# A nanobody at an aspartate loop of filamentous hemagglutinin

An aspartate in a surface loop marked this site on filamentous hemagglutinin from Pseudomonadota, and two loops of a nanobody converged on it. All structures and binding outcomes here were predicted, with no experimental measurement behind them.

Target sequence: MNPQGLSEAARAWEKHAGRQDGTFEPLKGNVAQKNAAANKFVNEVLGNPNTIKAELSRGGIEYRLLDGKGIRYNADGSFSGVLDPKRNK

Starting nanobody, numbered sequentially along the chain: QVQLQESGGGLVMTGGSLRLSCAVSGRTDIIYSMAWFRQAPGKEREFVSGMNWDIDLTYSADSVKDRFTISRDKTKNTVYLQMNSLKPEDTAVYYCAANVGDPGASFSDEDKYNYWGQGTQVTVSS

Computed backbone of the complex, before any changes:
């Protein structure tokens, strides 16, 4: 897989990760391994029966696990980003 | 791994309606999103409408958003495009496509679709 094959989910994760007080670690490995890890997280969030869905006023959707980590989609289906738990638990 | 088969195209008068179907078979558990694209003679293929496979999120091109509706029958693994108030400029071959590689791709990003149907012709006459 060439380096330009990074999925939009993996790209959004990488942009978010590495923050000192964030909860997402940088993805590891080659492009294929990074894509697989990001896709696995998306599948875990959407497949978890306890995941909380929140529709956004402009047409996007957030999905959050009980620990508050999650994903956000824009109205056009694109990945907006990964989500850290909200402050104050 | 995923097979797509369109049907429902045909000839219709301006102002009429058609409903296109896309039968989805094979490894449907790996699909993230589906979309309809169209290509008129002499033009580039363009996005029409798309949807996420597992969540309630759909999106349509501005030119069709008040007239066309994408939907899915979860019991039949079939995606539909309901086309109302048809115009001559809607004449095209319509393709369904499946994205299995990128859960974060915009529905309109043609390059993210791995599997494509054969297309079905829609002709709108005056």

The aspartate was the target's Asp76, flanked by the binder's Tyr59 and Phe107. The binder's CDR2 also reached target Leu46, Lys53 and Tyr63, while CDR3 extended past Phe79 toward Glu8. Each mutant was compared with the working design, the best one up to that point.

## CDR3 along the target loop

After I55Y + D102Y + G104L, the binder showed a large predicted loss in affinity relative to the starting design, and no reliable pose emerged. Binder Ile55 had nestled against target Leu46, Tyr63 and Tyr73, Asp102 had met Ser7 and Glu8, and Gly104 had hydrogen-bonded to Phe79 through their backbones. All the replacements were bulkier, so crowding was a plausible cause.

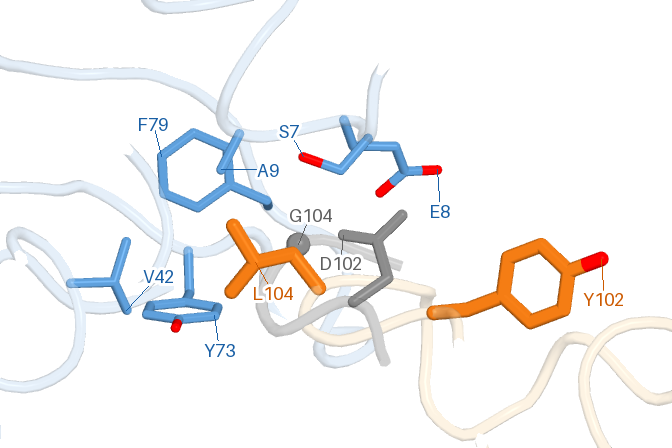
G104L and D102Y near target Ser7, Glu8 and Phe79, with old side chains gray, new ones orange and target residues blue. Here and below, any dashes link polar atoms that lie close in one sampled model; some don't hold up in repeat predictions, and the text doesn't count them.

With D102N + A105G in place, predicted binding fell steeply, and the pose was again uncertain. Binder Asp102 had hydrogen-bonded to the backbone of target Glu8 despite their like charges, and Ala105 had only grazed the surface. Glycine may have loosened CDR3, though neither mutation was tested alone.

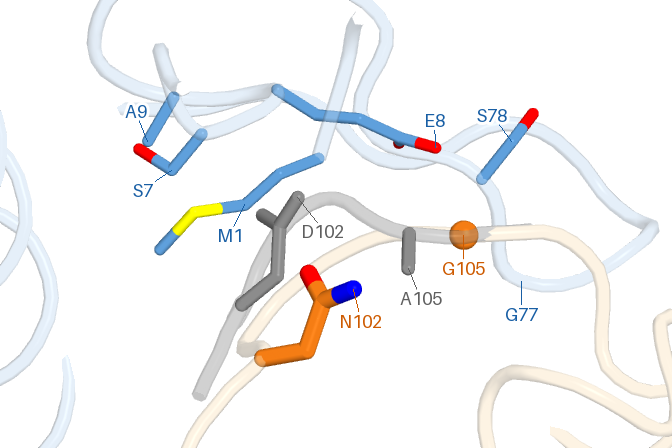
D102N and A105G beside target Glu8, Gly77 and Ser78.

With F107L installed, the nanobody proved a superior binder in the model and became the working design. Leucine kept phenylalanine's backbone hydrogen bond to target Asp76 and its packing against Asp76 and Gly77. Binder Ser106 gained a hydrogen bond to Asp76, Leu57 traded target Tyr73 and Ala75 for Gly77, and Pro103 left Asn39. The smaller side chain perhaps let the binder settle more closely around the loop.

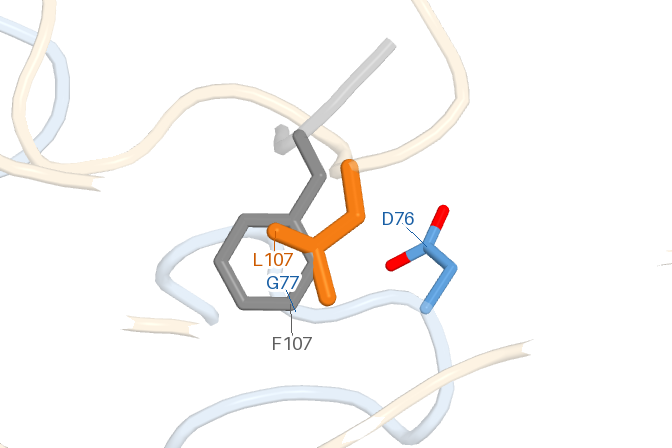
F107L beside target Asp76 and Gly77.

M34V + D54G + L107F gave a far worse predicted binder. Binder positions 34 and 54 made no lasting target contact before or after, while the restored Phe107 held the same partners as leucine and Leu57 swung back toward target Tyr73. Reversing the earlier gain probably contributed, but the contacts did not explain so large a drop.

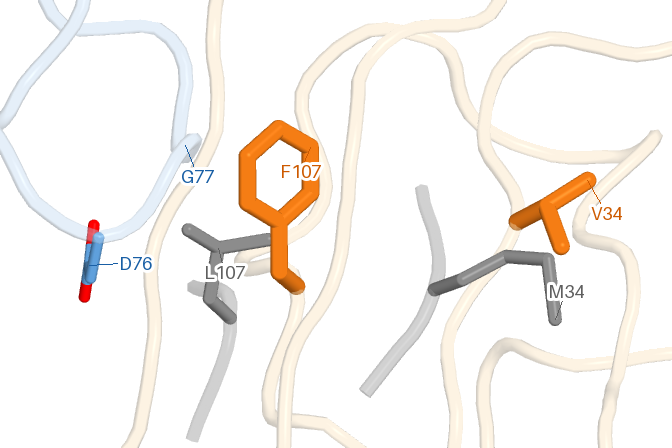
L107F and M34V, shown with target Asp76 and Gly77.

## CDR2 against the target strands

After I55A + Y59S + K112R, computed affinity declined. Binder Ala55 still touched target Tyr63 and Tyr73 but no longer reached Leu46. Ser59 stayed against target Asp76, and Arg112 lost lysine's faint contact with Glu8. An underfilled hydrophobic patch was one reasonable explanation.

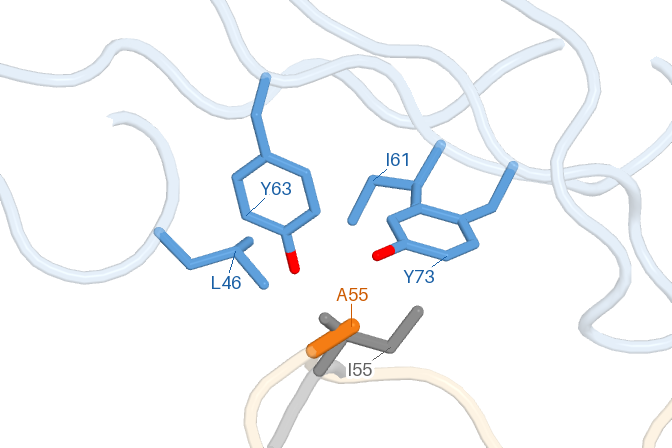
I55A among target Leu46, Ile61, Tyr63 and Tyr73.

With D56E + Y59R in place, predicted binding dropped sharply and no dependable pose remained. Binder Asp56 had formed a salt bridge with target Lys53 and a backbone hydrogen bond to Tyr63, while Tyr59 had rested on Asp76. Both new charges looked complementary, but the longer, flexible side chains may have fitted poorly.

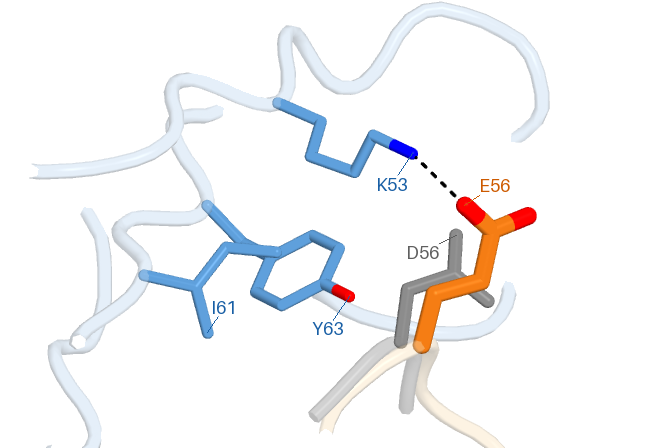
D56E near target Lys53, Ile61 and Tyr63.

With D56N installed, the nanobody was modelled as an inferior binder. The neutral amide only brushed target Lys53 and Tyr63, losing both the salt bridge and the hydrogen bond. Since asparagine is about the size of aspartate, this single mutation suggested that the charge mattered.

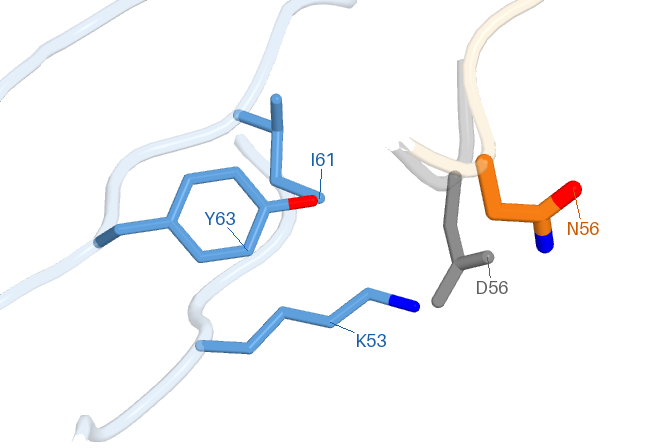
D56N beside target Lys53 and Tyr63.

## Around Glu8 and Asp76 of the target

Y32N + A105T yielded a better predicted binder, and both mutations were carried forward. Binder position 32 stayed clear of the target, whereas Thr105 packed against target Glu8, which alanine had scarcely reached. The close approach of like charges between binder Asp102 and Glu8 also disappeared. Either effect could have helped, although a role for Asn32 could not be excluded.

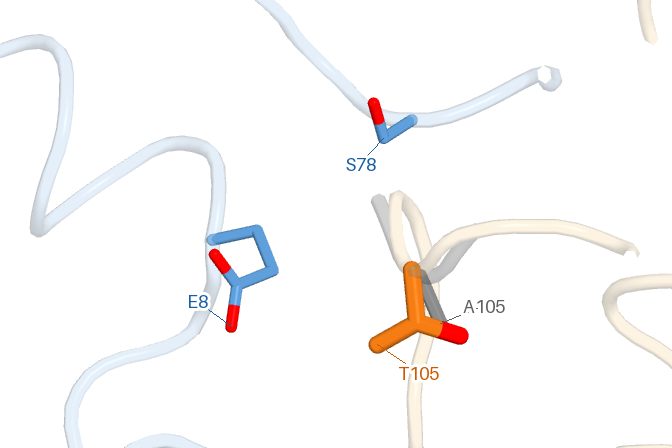
A105T near target Glu8 and Ser78.

After L57N + Y59K, the binder suffered a large predicted loss in affinity and could not be placed with confidence. Binder Leu57 had lain against target Gly77, and Tyr59 against Ala75 and Asp76. Lysine's charge did not rescue the pair, perhaps because this surface needed the packing of the original side chains.

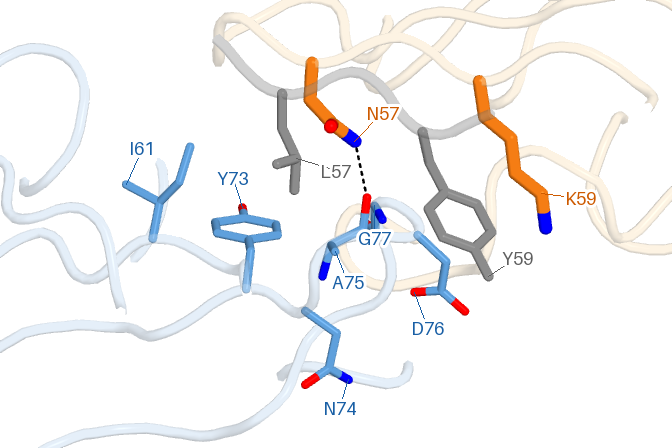
L57N and Y59K beside target Ala75, Asp76 and Gly77.

With D102N + S106K + E110L in place, predicted binding rose, and this mutant became the working design. Binder Asn102 gave up aspartate's hydrogen bond to the backbone of target Met1, Lys106 packed on Asp76 where serine had hydrogen-bonded, and position 110 remained out of contact. Removing two acids and adding a base may have suited the target's acidic Glu8 and Asp76, although no new salt bridge appeared. D102N, earlier part of a losing pair, was evidently tolerable in this setting.

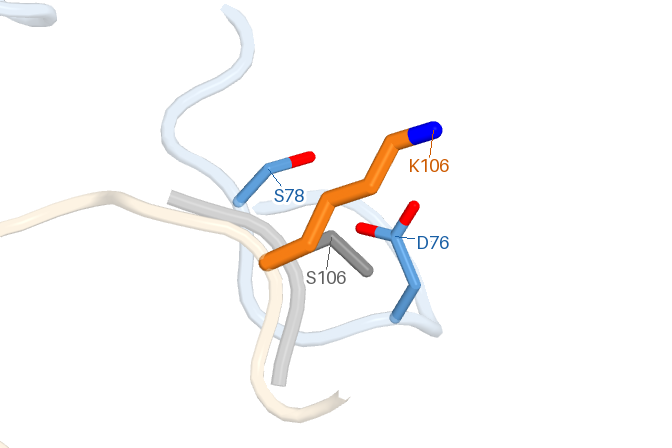
S106K beside target Asp76 and Ser78.

With Y59F + G104T installed, the nanobody was a far inferior binder by prediction, lacking a credible pose. Binder position 59 lost its hydroxyl beside target Asp76, and position 104 gained a branched side chain where glycine had paired with the backbone of Phe79. As with G104L, there may have been no room, but neither mutation was isolated.

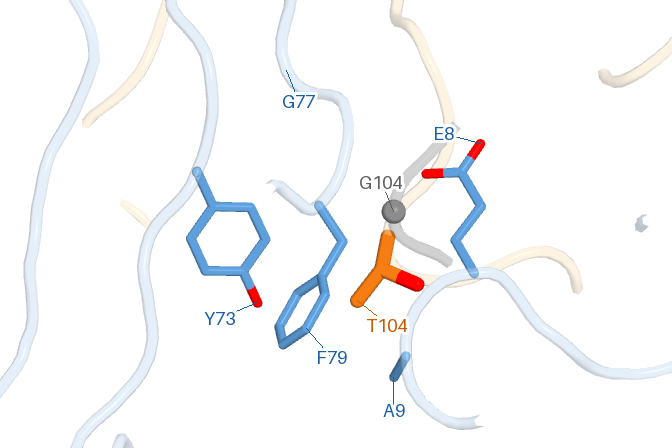
G104T near target Glu8, Tyr73 and Phe79.

P103V + L107F made a worse predicted binder. Binder Val103, like proline, merely skimmed target Glu8. Phe107 retained leucine's contacts, and Leu57 again packed on target Tyr73. The result agreed with a preference for leucine at 107, though losing proline's rigidity could also have counted.

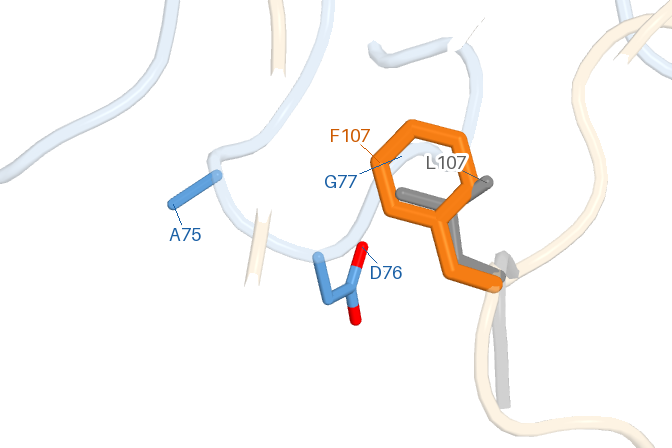
L107F beside target Ala75, Asp76 and Gly77.

## The hydrophobic patch and its margins

After I55T + Y59E, predicted affinity fell far below that of the working design, with no trustworthy pose. Threonine brought a hydroxyl to the binder position that had packed on target Leu46, Tyr63 and Tyr73, and glutamate replaced the tyrosine beside Asp76. Weaker hydrophobic packing and charge repulsion were both plausible.

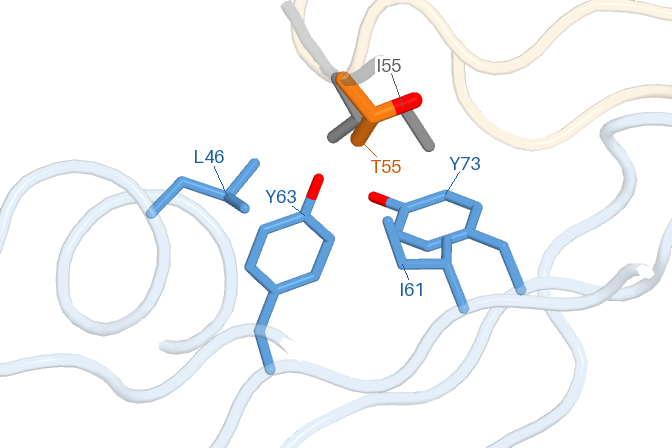
I55T, laid onto the earlier design's pose, among target Leu46, Tyr63 and Tyr73.

With D29F + I30N + D54N in place, predicted binding stayed about level, and the mutations were not kept. Binder positions 29 and 30 remained away from the target, and Asn54 gained only a glancing contact with target Leu46, consistent with a peripheral role.

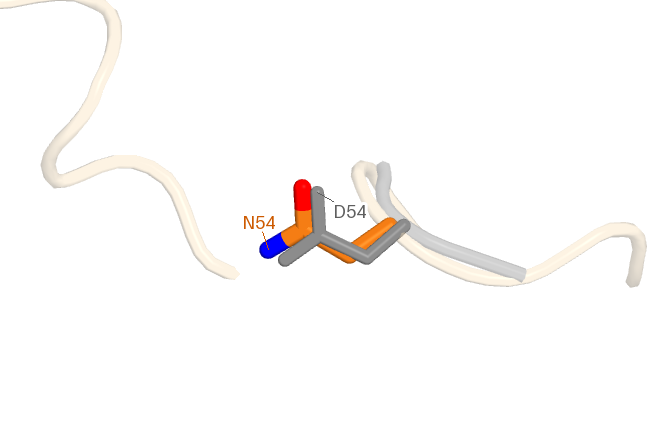
D54N, with no target residue close enough to be drawn.

With T105I installed, the model indicated an inferior binder. Threonine by then touched the target only lightly. Binder Ile105 gained a backbone hydrogen bond with target Ser78, and Asn52 gained one to the backbone of Gly77, but the salt bridge from binder Asp56 to Lys53 was lost. The larger side chain may have shifted the binder at that bridge's expense.

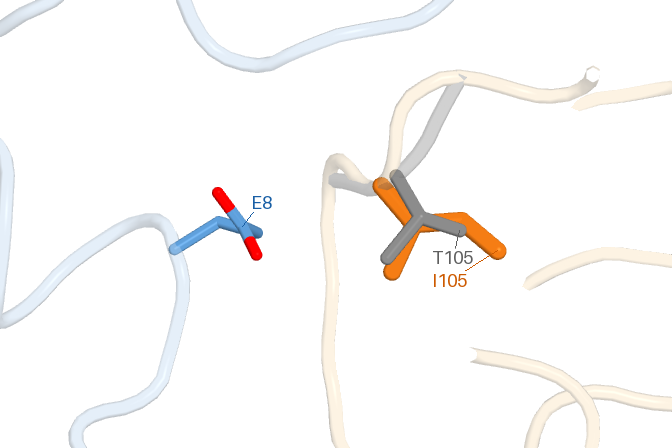
T105I near target Glu8.

L57P + K106F produced a much worse predicted binder whose pose was unresolved. Binder Leu57 had lightly touched target Ile61 and the Tyr73 to Gly77 stretch, and Lys106 had packed on Asp76. Proline could have distorted CDR2, while phenylalanine removed a positive charge beside an acid.

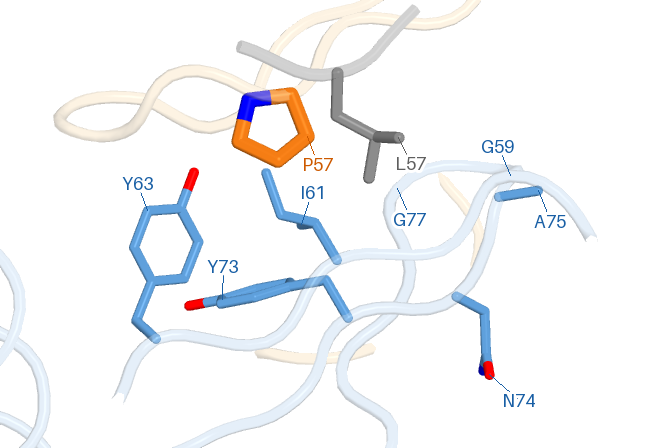
L57P near target Ile61, Tyr73, Ala75 and Gly77.

After Y59N + P103R, the binder showed a large computed loss in affinity. Binder Asn59 still packed on target Asp76, and Arg103 formed a hydrogen bond to Asn43 in place of proline's slight contact with Glu8. The contacts did not account for the decline.

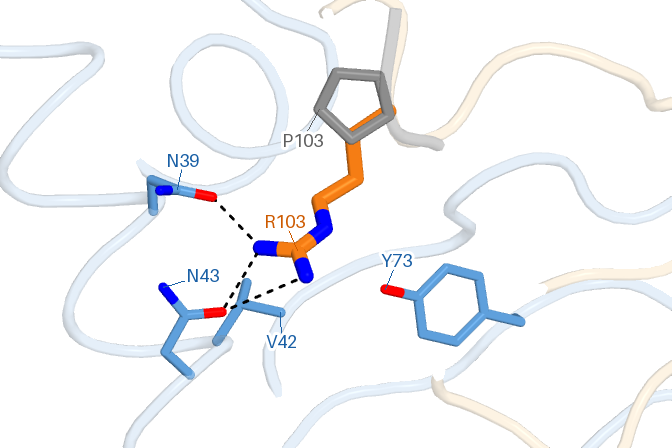
P103R near target Asn39, Val42 and Asn43.

## The assembled interface

The best design carried Y32N + D102N + A105T + S106K + F107L + E110L. It was predicted to bind far better than the starting nanobody, with a confidently modelled interface.

Final sequence: QVQLQESGGGLVMTGGSLRLSCAVSGRTDIINSMAWFRQAPGKEREFVSGMNWDIDLTYSADSVKDRFTISRDKTKNTVYLQMNSLKPEDTAVYYCAANVGNPGTKLSDLDKYNYWGQGTQVTVSS

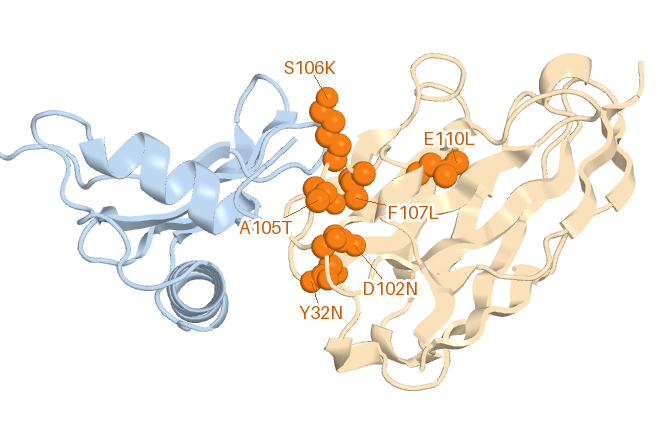
The final complex, with the target pale blue, the binder pale orange and side chains that differ from the start as orange spheres.

In CDR2, the predictions favored a hydrophobic binder residue, Ile55, spanning target Leu46, Tyr63 and Tyr73, and a short acid, Asp56, paired with target Lys53. Binder Tyr59 was best left against Asp76: every mutant that replaced it fared worse, although each carried other mutations too.

In CDR3, they favored Gly104 for backbone pairing with target Phe79, threonine over isoleucine at 105, and leucine over phenylalanine at 107, against target Asp76 and Gly77. Lys106 beside Asp76 and fewer binder acids nearby were favored as a group.

The predictions argued against neutralizing binder Asp56 and, less certainly, against bulk at 104, smaller, polar or aromatic residues at 55, and replacing Leu57 or Pro103. Added hydrogen bonds did not by themselves improve predicted affinity, particularly when the salt bridge to target Lys53 was lost.